# Substitutions in an antibody Fv against SsrA-binding protein

Target, SsrA-binding protein: MRIADNKKAIFNYHIEERFEAGMVLEGWEVKSVREGKVQLTDGYVVIRGGELFIIGCQINPLGTASTHVRPDSVRTKKLLMHKDEIRRLVGKVEQKGFTLVPLNMHWKAGKVKCEIGLAKGKGEHDKRDTIKDREGKREVERAMKSRSR

Starting Fv: VH: EVQLQESGPSLVKPSQTLSLTCSVTGDSITDDSWSWIRKFPGNKLEYMGYINYDGNTVYHPSLKSRISITRDTSKNQYYLQLNSVTTEDTATYYCASKRGDVWGAGTTVTVSS VL: DIVLTQSPATLSVTPGDSVSLSCRASQSVDLNLHWYQQKSHESPRLLIKYADIRESGIPSRFSGSGSGTDFTLSINSVETEDFGMYFCQQSHQNPYTFGGGTKLEIK

Computed backbone of the complex, before any changes:
Amino acid sequence: MRIADNKKAIFNYHIEERFEAGMVLEGWEVKSVREGKVQLTDGYVVIRGGELFIIGCQINPLGTASTHVRPDSVRTKKLLMHKDEIRRLVGKVEQKGFTLVPLNMHWKAGKVKCEIGLAKGKGEHDKRDTIKDREGKREVERAMKSRSR
Amino acid sequence: EVQLQESGPSLVKPSQTLSLTCSVTGDSITDDSWSWIRKFPGNKLEYMGYINYDGNTVYHPSLKSRISITRDTSKNQYYLQLNSVTTEDTATYYCASKRGDVWGAGTTVTVSS
Amino acid sequence: DIVLTQSPATLSVTPGDSVSLSCRASQSVDLNLHWYQQKSHESPRLLIKYADIRESGIPSRFSGSGSGTDFTLSINSVETEDFGMYFCQQSHQNPYTFGGGTKLEIK
């Protein structure tokens, strides 16, 4: 079910709200996602022309460059969300200090989905407290995931 | 807090191999991608290459024949090896996260006889 | 290789001035353009990522703009701590490349 997590998101940001979006992937990207060749920690979500995009999401091609396509491992990828919800996000992002970050990628009904966080940055001492808490939360989250999934 | 620290020789003779170590604390090196970047005299920066979270590497094409970036996950370290150095490899070498948000202090390496 | 050309090479200002630093790419890098500050004897410090996203902990007087080939770093009301070198860097294609830098110095 889970494909990748953005471990840096909790470290760098306070997450105010979460949203789910579909992802538009090329065929080679879907193959790479099945093999877990994804990294989200460099990723950000932007709104352009009333649509959502993820930038900096790295999907590494499998060892075959034989497709006659030049894979771009960090190409900008379109996210799919209902227009009403995108409009609501536009209003929230226009508030000072908010940004959109990918939190995870996961499978849902055979399709790749991305959870997006409405985020506000942390100061340096907040990051130190988060480091201490992150180790504890990882242990709890692993235990809870093994029970419920 | 994530911290990076370079270590290795400050002086290397021409034709020898430059070997540097980056020690990473506060994060697991398998959870991120890690870079080597160097700054030449005259303030020119060069992105030498990086090792991805999955262990695959990407190198600057001009260095590909003599560069190697590796890691040791049990020590939480990654490494630069640059073969057949010349005086033109004299630079300050940095390890950094691929995102660029965390950098080591840098280590100056002089290549001279 | 994607060449990043920064201008001006040197920018002399008085604290309190507002300035703009230019970075031009030889081909489109989309939004994959980042700005660093480097002071003497220090490591580079990430200021702006992906053209206009300020890194956490960076003062709001720093902002970025642009896409494609033309990018600007703006510093509103320069402070004495802002003097030093500024580099742009692209992560659109390998090899990743840096600009030649702009030196921001006191007038």

Binder residues are marked HC (heavy chain) or LC (light chain) and numbered sequentially along each chain. Unmarked residues belong to the target.

The site combined charged and polar residues with a more hydrophobic patch on the target's strands. At the start, the HC faced helix residue K8, nearby K7, and loop residues including K37, Q39 and D42. The LC lay against strand residues Y44, R48 and I55.

All structures, and every gain, loss or tie, were computed rather than measured. Each candidate was built from and compared with the incumbent, the best design up to that point.

## 1. HC Y53M

HC Y53M was predicted to boost binding greatly. The CDR-H2 tyrosine had rested against V38 and Q39 and hydrogen-bonded to N60 and the backbone of K37 and V38. Methionine kept only the Q39 contact, and the pose shifted. A slimmer, flexible side chain may have let the Fv settle better, outweighing the lost bonds. This candidate became the incumbent.

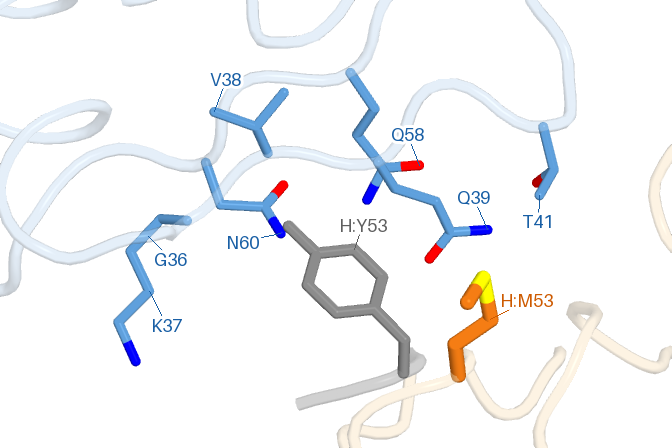
HC Y53M near K37, V38, Q39 and N60, with the old side chain gray, the new one orange and target residues blue. Only one of the repeated predictions is pictured each time, with dashes for its possible hydrogen bonds; the text goes by what most predictions agree on, which may be fewer bonds.

## 2. HC D32E

With HC D32E, computed binding went down sharply. Both acids at this CDR-H1 position lay against K8, formed a salt bridge with it and sat near the like-charged D42. The unchanged contacts did not explain the loss.

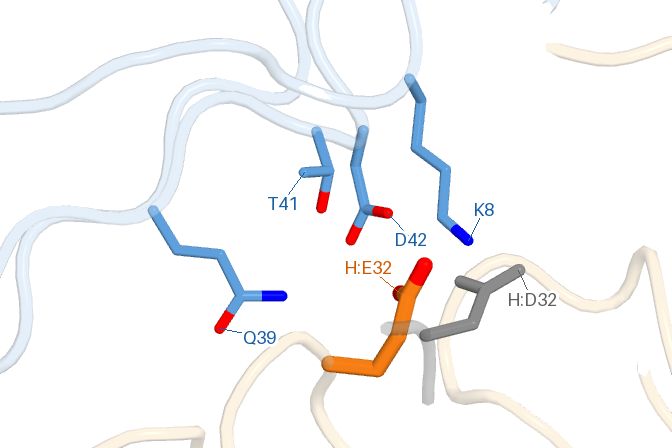
HC D32E with K8, Q39, T41 and D42.

## 3. LC L31V

LC L31V scored far below the incumbent. The CDR-L1 leucine had leaned on R48, whereas the valine candidate yielded no reliable pose. Valine is shorter and branches nearer the backbone, so it may have failed to reach the target.

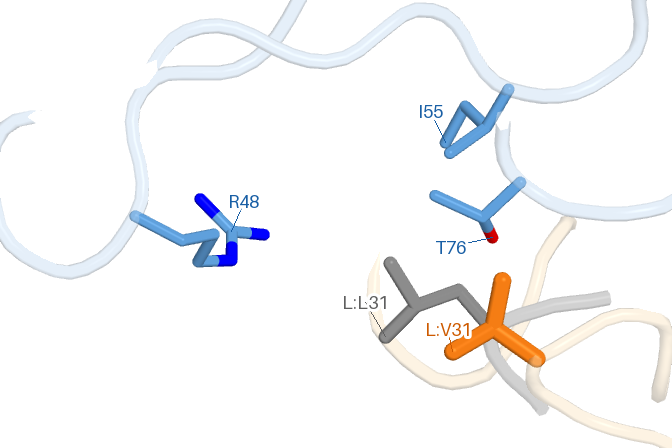
LC L31V with R48, I55 and T76.

## 4. HC D27E

The predicted effect of HC D27E was negative. Glutamate preserved this CDR-H1 residue's salt bridge to K8 and added packing there, while HC Y50 gained contact with D72. Extra contacts did not ensure a better design, though the longer side chain's flexibility may have carried a cost.

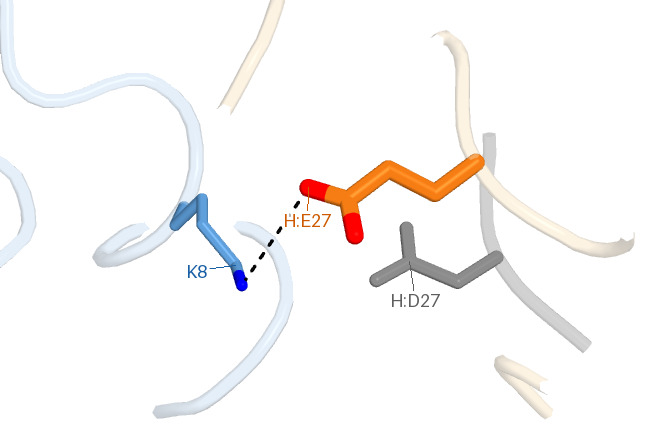
HC D27E beside K8.

## 5. HC R99Y

The modelled interface deteriorated severely with HC R99Y. Although close to the like-charged K8, the CDR-H3 arginine had lain against D42, formed a salt bridge with it and hydrogen-bonded to the T41 backbone. Tyrosine gave no dependable pose, perhaps because a rigid ring fitted poorly among these polar residues.

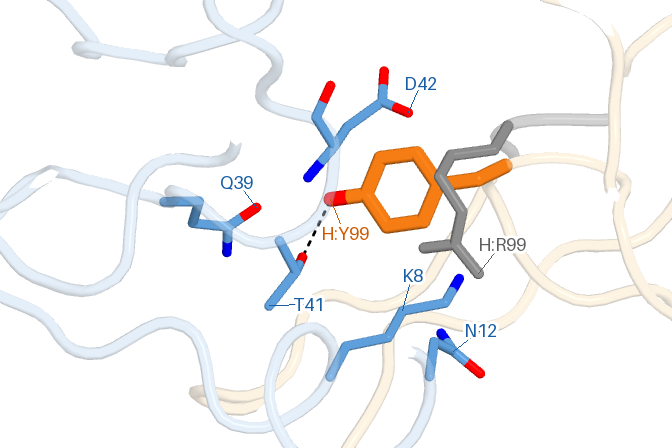
HC R99Y with K8, T41 and D42.

## 6. HC D31E/LC Y50F/LC S91Y

HC D31E/LC Y50F/LC S91Y was predicted to diminish binding greatly. HC E31 turned a marginal contact into a salt bridge with K7. In CDR-L3, LC Y91 hydrogen-bonded and packed against D42, where serine had only grazed V74. In CDR-L2, LC F50 still covered Y44, I55 and G56 and now lay against D42, but lacked tyrosine's hydrogen bond to that residue's backbone. The pose shifted, and HC R99 lost its bond to T41. No single substitution could be assigned the blame.

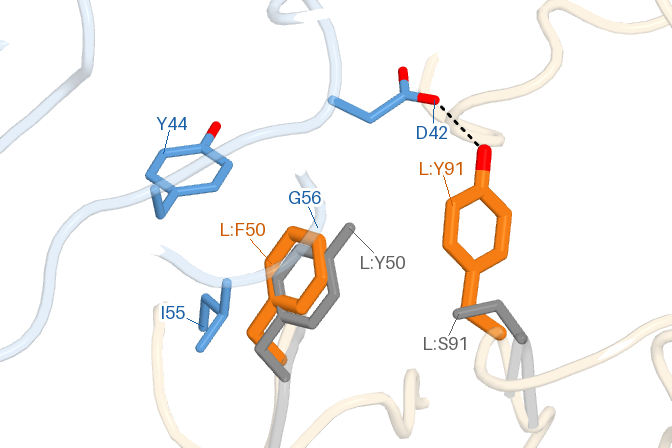
LC Y50F and LC S91Y with D42, Y44, I55 and G56.

## 7. LC Y50H

Computed binding went down steeply with LC Y50H. Histidine retained the bond to the D42 backbone and the packing against Y44 and I55, but no longer reached G56. Elsewhere, Q39 gained a hydrogen bond from HC N52 and lost contact with HC M53. The smaller, more polar ring probably covered the hydrophobic patch less well.

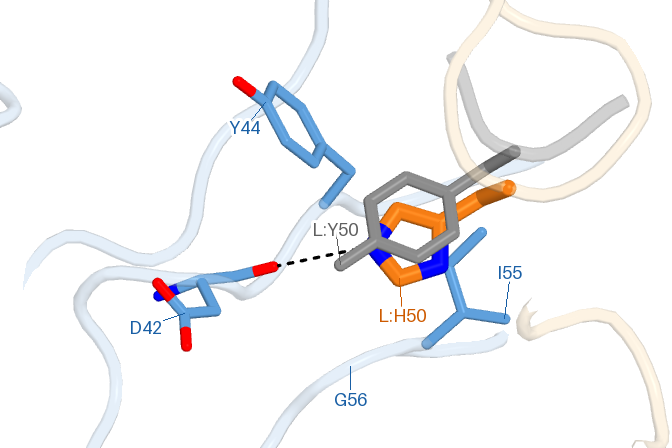
LC Y50H with D42, Y44, I55 and G56.

## 8. HC D31L

HC D31L had a strongly negative predicted effect. In CDR-H1, aspartate and leucine alike only brushed K7, K8 and T41. The pose shifted, bringing HC N52 against Q39 with a hydrogen bond. The contacts left the loss unexplained, although leucine cannot complement nearby lysines as an acid can.

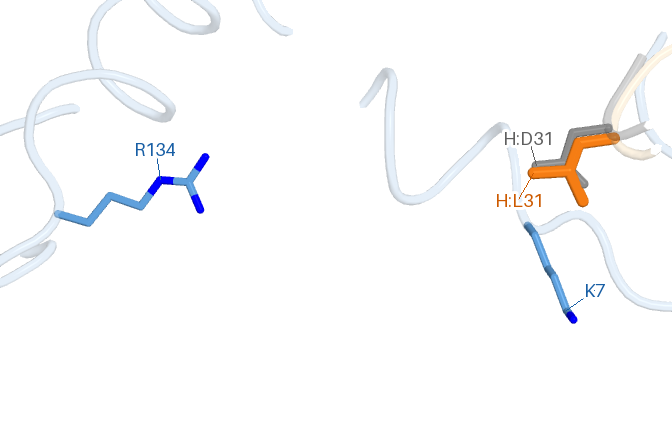
HC D31L with K7 and R134.

## 9. HC N52S

HC N52S scored below the incumbent. The CDR-H2 asparagine had lightly touched Q39 and Q58, and serine only skimmed Q39. However, HC S33 lost its hydrogen bond to Q39 and HC M53 lost its packing there, suggesting that asparagine helped position its neighbours.

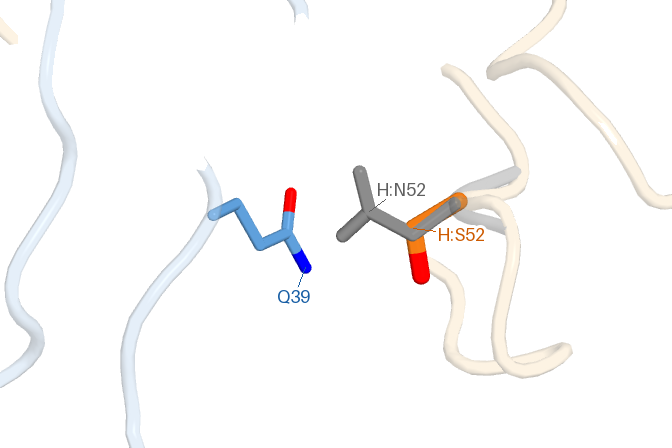
HC N52S near Q39, with the old binder laid onto the new pose.

## 10. LC L31Q

LC L31Q was predicted to diminish binding severely. Leucine's contact with R48 gave way to a model with no trustworthy pose. Since shorter valine and polar glutamine both fared badly, the position appeared to need leucine's reach together with its hydrophobicity.

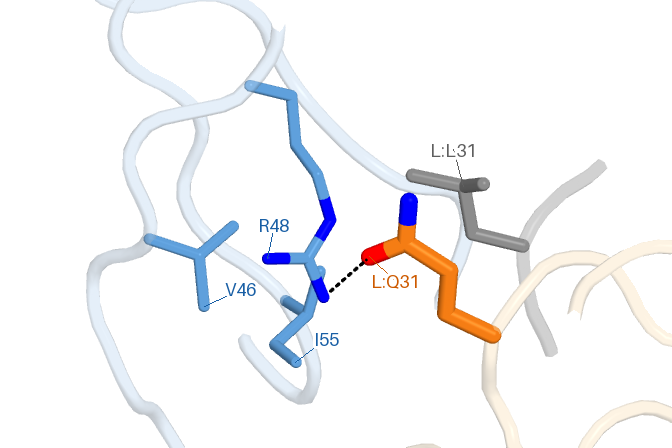
LC L31Q with V46, R48 and I55.

## 11. LC E55M

The modelled interface improved with LC E55M. The CDR-L2 glutamate had made no consistent target contact, and methionine only grazed Y44, but the surroundings reorganized. LC K49 exchanged its hydrogen bond to Y44 for a salt bridge with D42, and LC Y50 gained a further bond to D42. HC R99 lost its D42 salt bridge but packed against T41, and HC D32 no longer crowded D42 with a like charge.

Removing an acid may have freed LC K49 to pair with the target. This candidate became the incumbent.

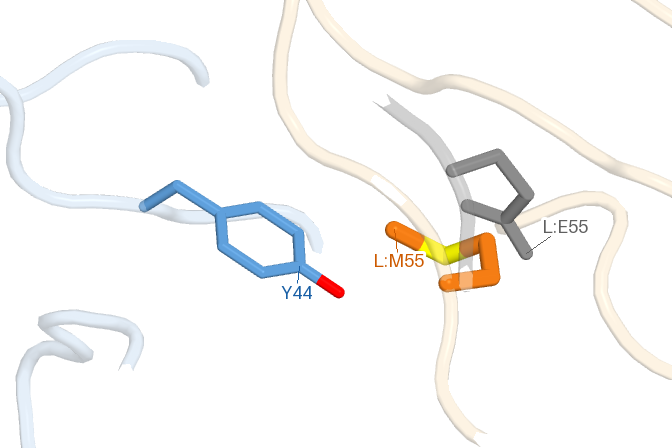
LC E55M beside Y44.

## 12. HC D32E/LC N32F/LC P95K

Computed binding went up with HC D32E/LC N32F/LC P95K. HC E32 hydrogen-bonded to T41, giving up aspartate's packing and salt bridge with K8. In CDR-L1, LC F32 nestled against I55 and V74, where asparagine had scarcely reached I55. LC position 95, in CDR-L3, made no lasting contact before or after.

Elsewhere, LC D30 gained a salt bridge with R48, LC Q93 met D72, and LC N94 bonded to S73. Contacts from HC V2 to F11, HC M53 to T41 and HC K98 to D42 disappeared. Burying phenylalanine was a plausible benefit, especially as HC D32E alone had lost on an earlier incumbent, but no variant isolated it. All three substitutions were carried forward.

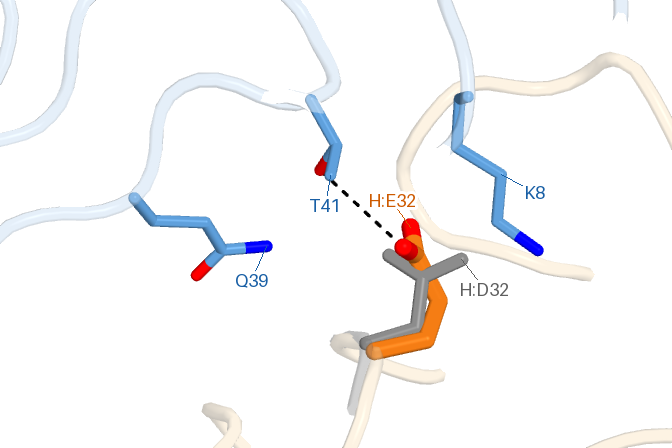
HC D32E with K8, Q39 and T41, the old binder laid onto the new pose.

## 13. LC Q93E

The predicted effect of LC Q93E was neutral. Glutamate kept this CDR-L3 residue's packing against D72 and added a salt bridge with R70. It also placed a negative charge beside D72, while LC K95 came near the like-charged R70. Attraction and repulsion may have cancelled, and the incumbent stayed.

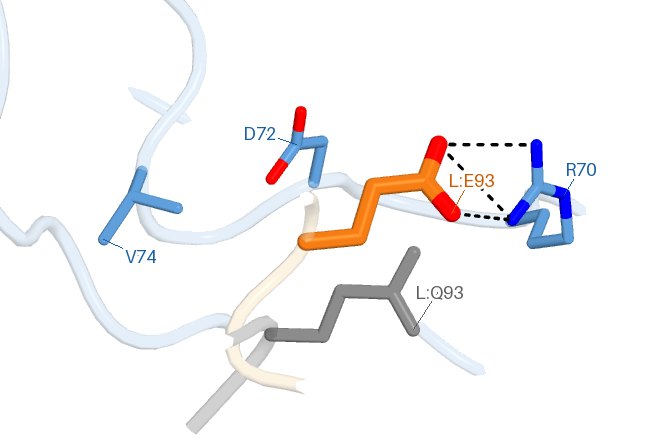
LC Q93E with R70, D72 and V74.

## 14. LC I53E

With LC I53E, the modelled interface deteriorated drastically. The CDR-L2 isoleucine had rested on Y44, and glutamate left no credible pose. A carboxylate is costly to strip of water and probably made a poor partner for the aromatic ring.

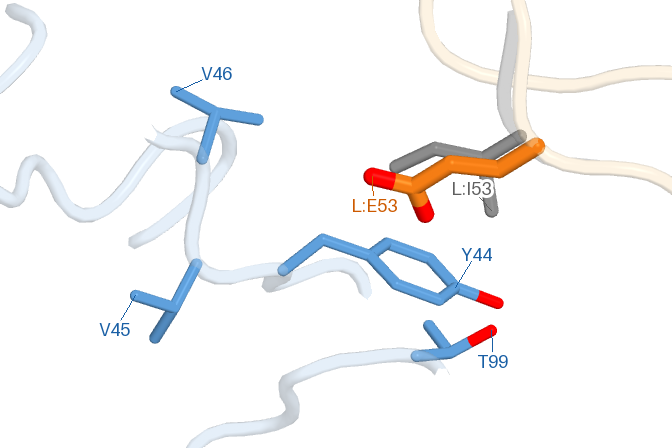
LC I53E with Y44, V45, V46 and T99, the variant laid onto the earlier design's pose.

## 15. LC Y50W

LC Y50W was predicted to diminish binding. Tryptophan kept the bond to the D42 backbone, covered Y44 and I55, and extended to G56. It lost tyrosine's bond to the D42 side chain, however, and LC Q93 parted from D72. A larger ring apparently could not make up for the hydroxyl.

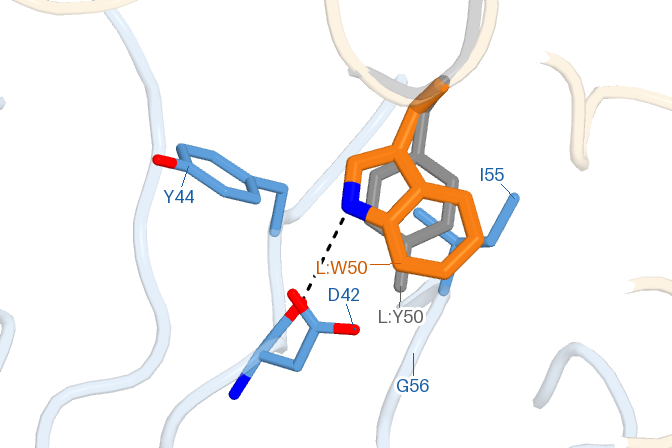
LC Y50W with D42, Y44, I55 and G56.

## 16. HC R99A

HC R99A scored about level with the incumbent, which was retained. Arginine had lain against K8, T41 and D42, while alanine touched only D42. HC D101 replaced HC D27 as the salt-bridge partner of K8. With its own salt bridge already gone, arginine seemed dispensable. Tyrosine's earlier loss could therefore have reflected either its bulk or the bridge still present then.

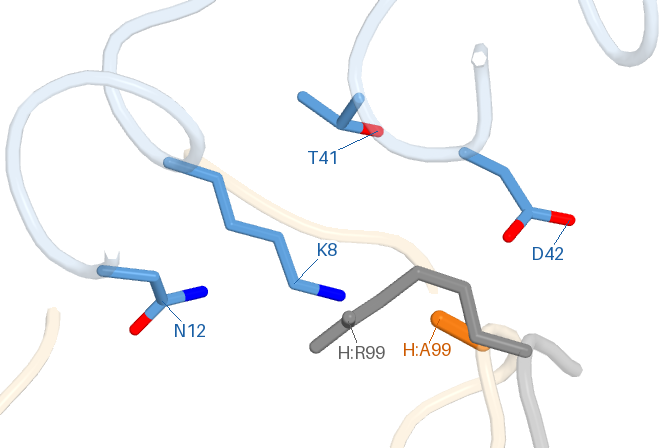
HC R99A with K8, T41 and D42.

## 17. LC Y50R

LC Y50R scored far below the incumbent. Tyrosine had bonded to D42 while covering Y44 and I55, but arginine produced no convincing pose. Although its charge could complement D42, its flexible chain presumably could not replace a ring on the hydrophobic patch.

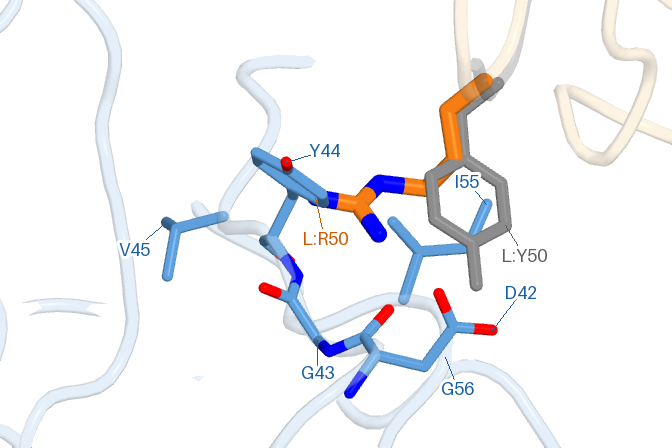
LC Y50R with D42, Y44, I55 and G56, the variant laid onto the earlier design's pose.

## The final design

Candidate 12 was the best overall, carrying HC D32E/Y53M and LC N32F/E55M/P95K. It scored far above the start, with a confidently predicted interface.

Final Fv: VH: EVQLQESGPSLVKPSQTLSLTCSVTGDSITDESWSWIRKFPGNKLEYMGYINMDGNTVYHPSLKSRISITRDTSKNQYYLQLNSVTTEDTATYYCASKRGDVWGAGTTVTVSS VL: DIVLTQSPATLSVTPGDSVSLSCRASQSVDLFLHWYQQKSHESPRLLIKYADIRMSGIPSRFSGSGSGTDFTLSINSVETEDFGMYFCQQSHQNKYTFGGGTKLEIK

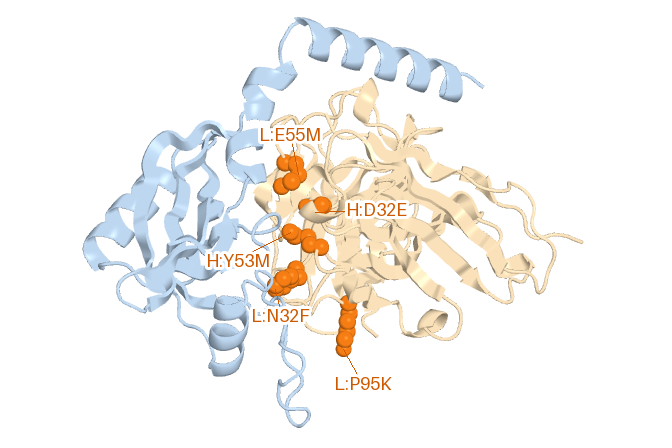
The final complex, with the target pale blue, the binder pale orange and side chains that differ from the start as orange spheres.

## What the predictions favor against this target

The predictions favored hydrophobic cover for Y44, I55 and V74, supplied by LC L31, LC Y50 and LC I53, with LC F32 as a plausible addition. Tyrosine was preferred at LC position 50, probably because it combined a ring with hydrogen bonds to D42. That acid also paired with LC K49 once a neutral methionine occupied LC position 55.

Around this core, the final model placed acids opposite basic residues: HC D27 at K8 and LC D30 at R48. The Q39 loop was best served by flexible HC M53 and polar HC S33, apparently supported by HC N52. HC position 99 tolerated alanine in the final setting.

The changes to avoid were shortening LC L31 or making it polar, charging LC I53, replacing LC Y50, and introducing a ring at HC position 99 or leucine at HC position 31. Lengthening an HC acid that already paired with K8 was also disfavored as a lone substitution, and a new salt bridge brought no predicted gain when it came with like charges nearby.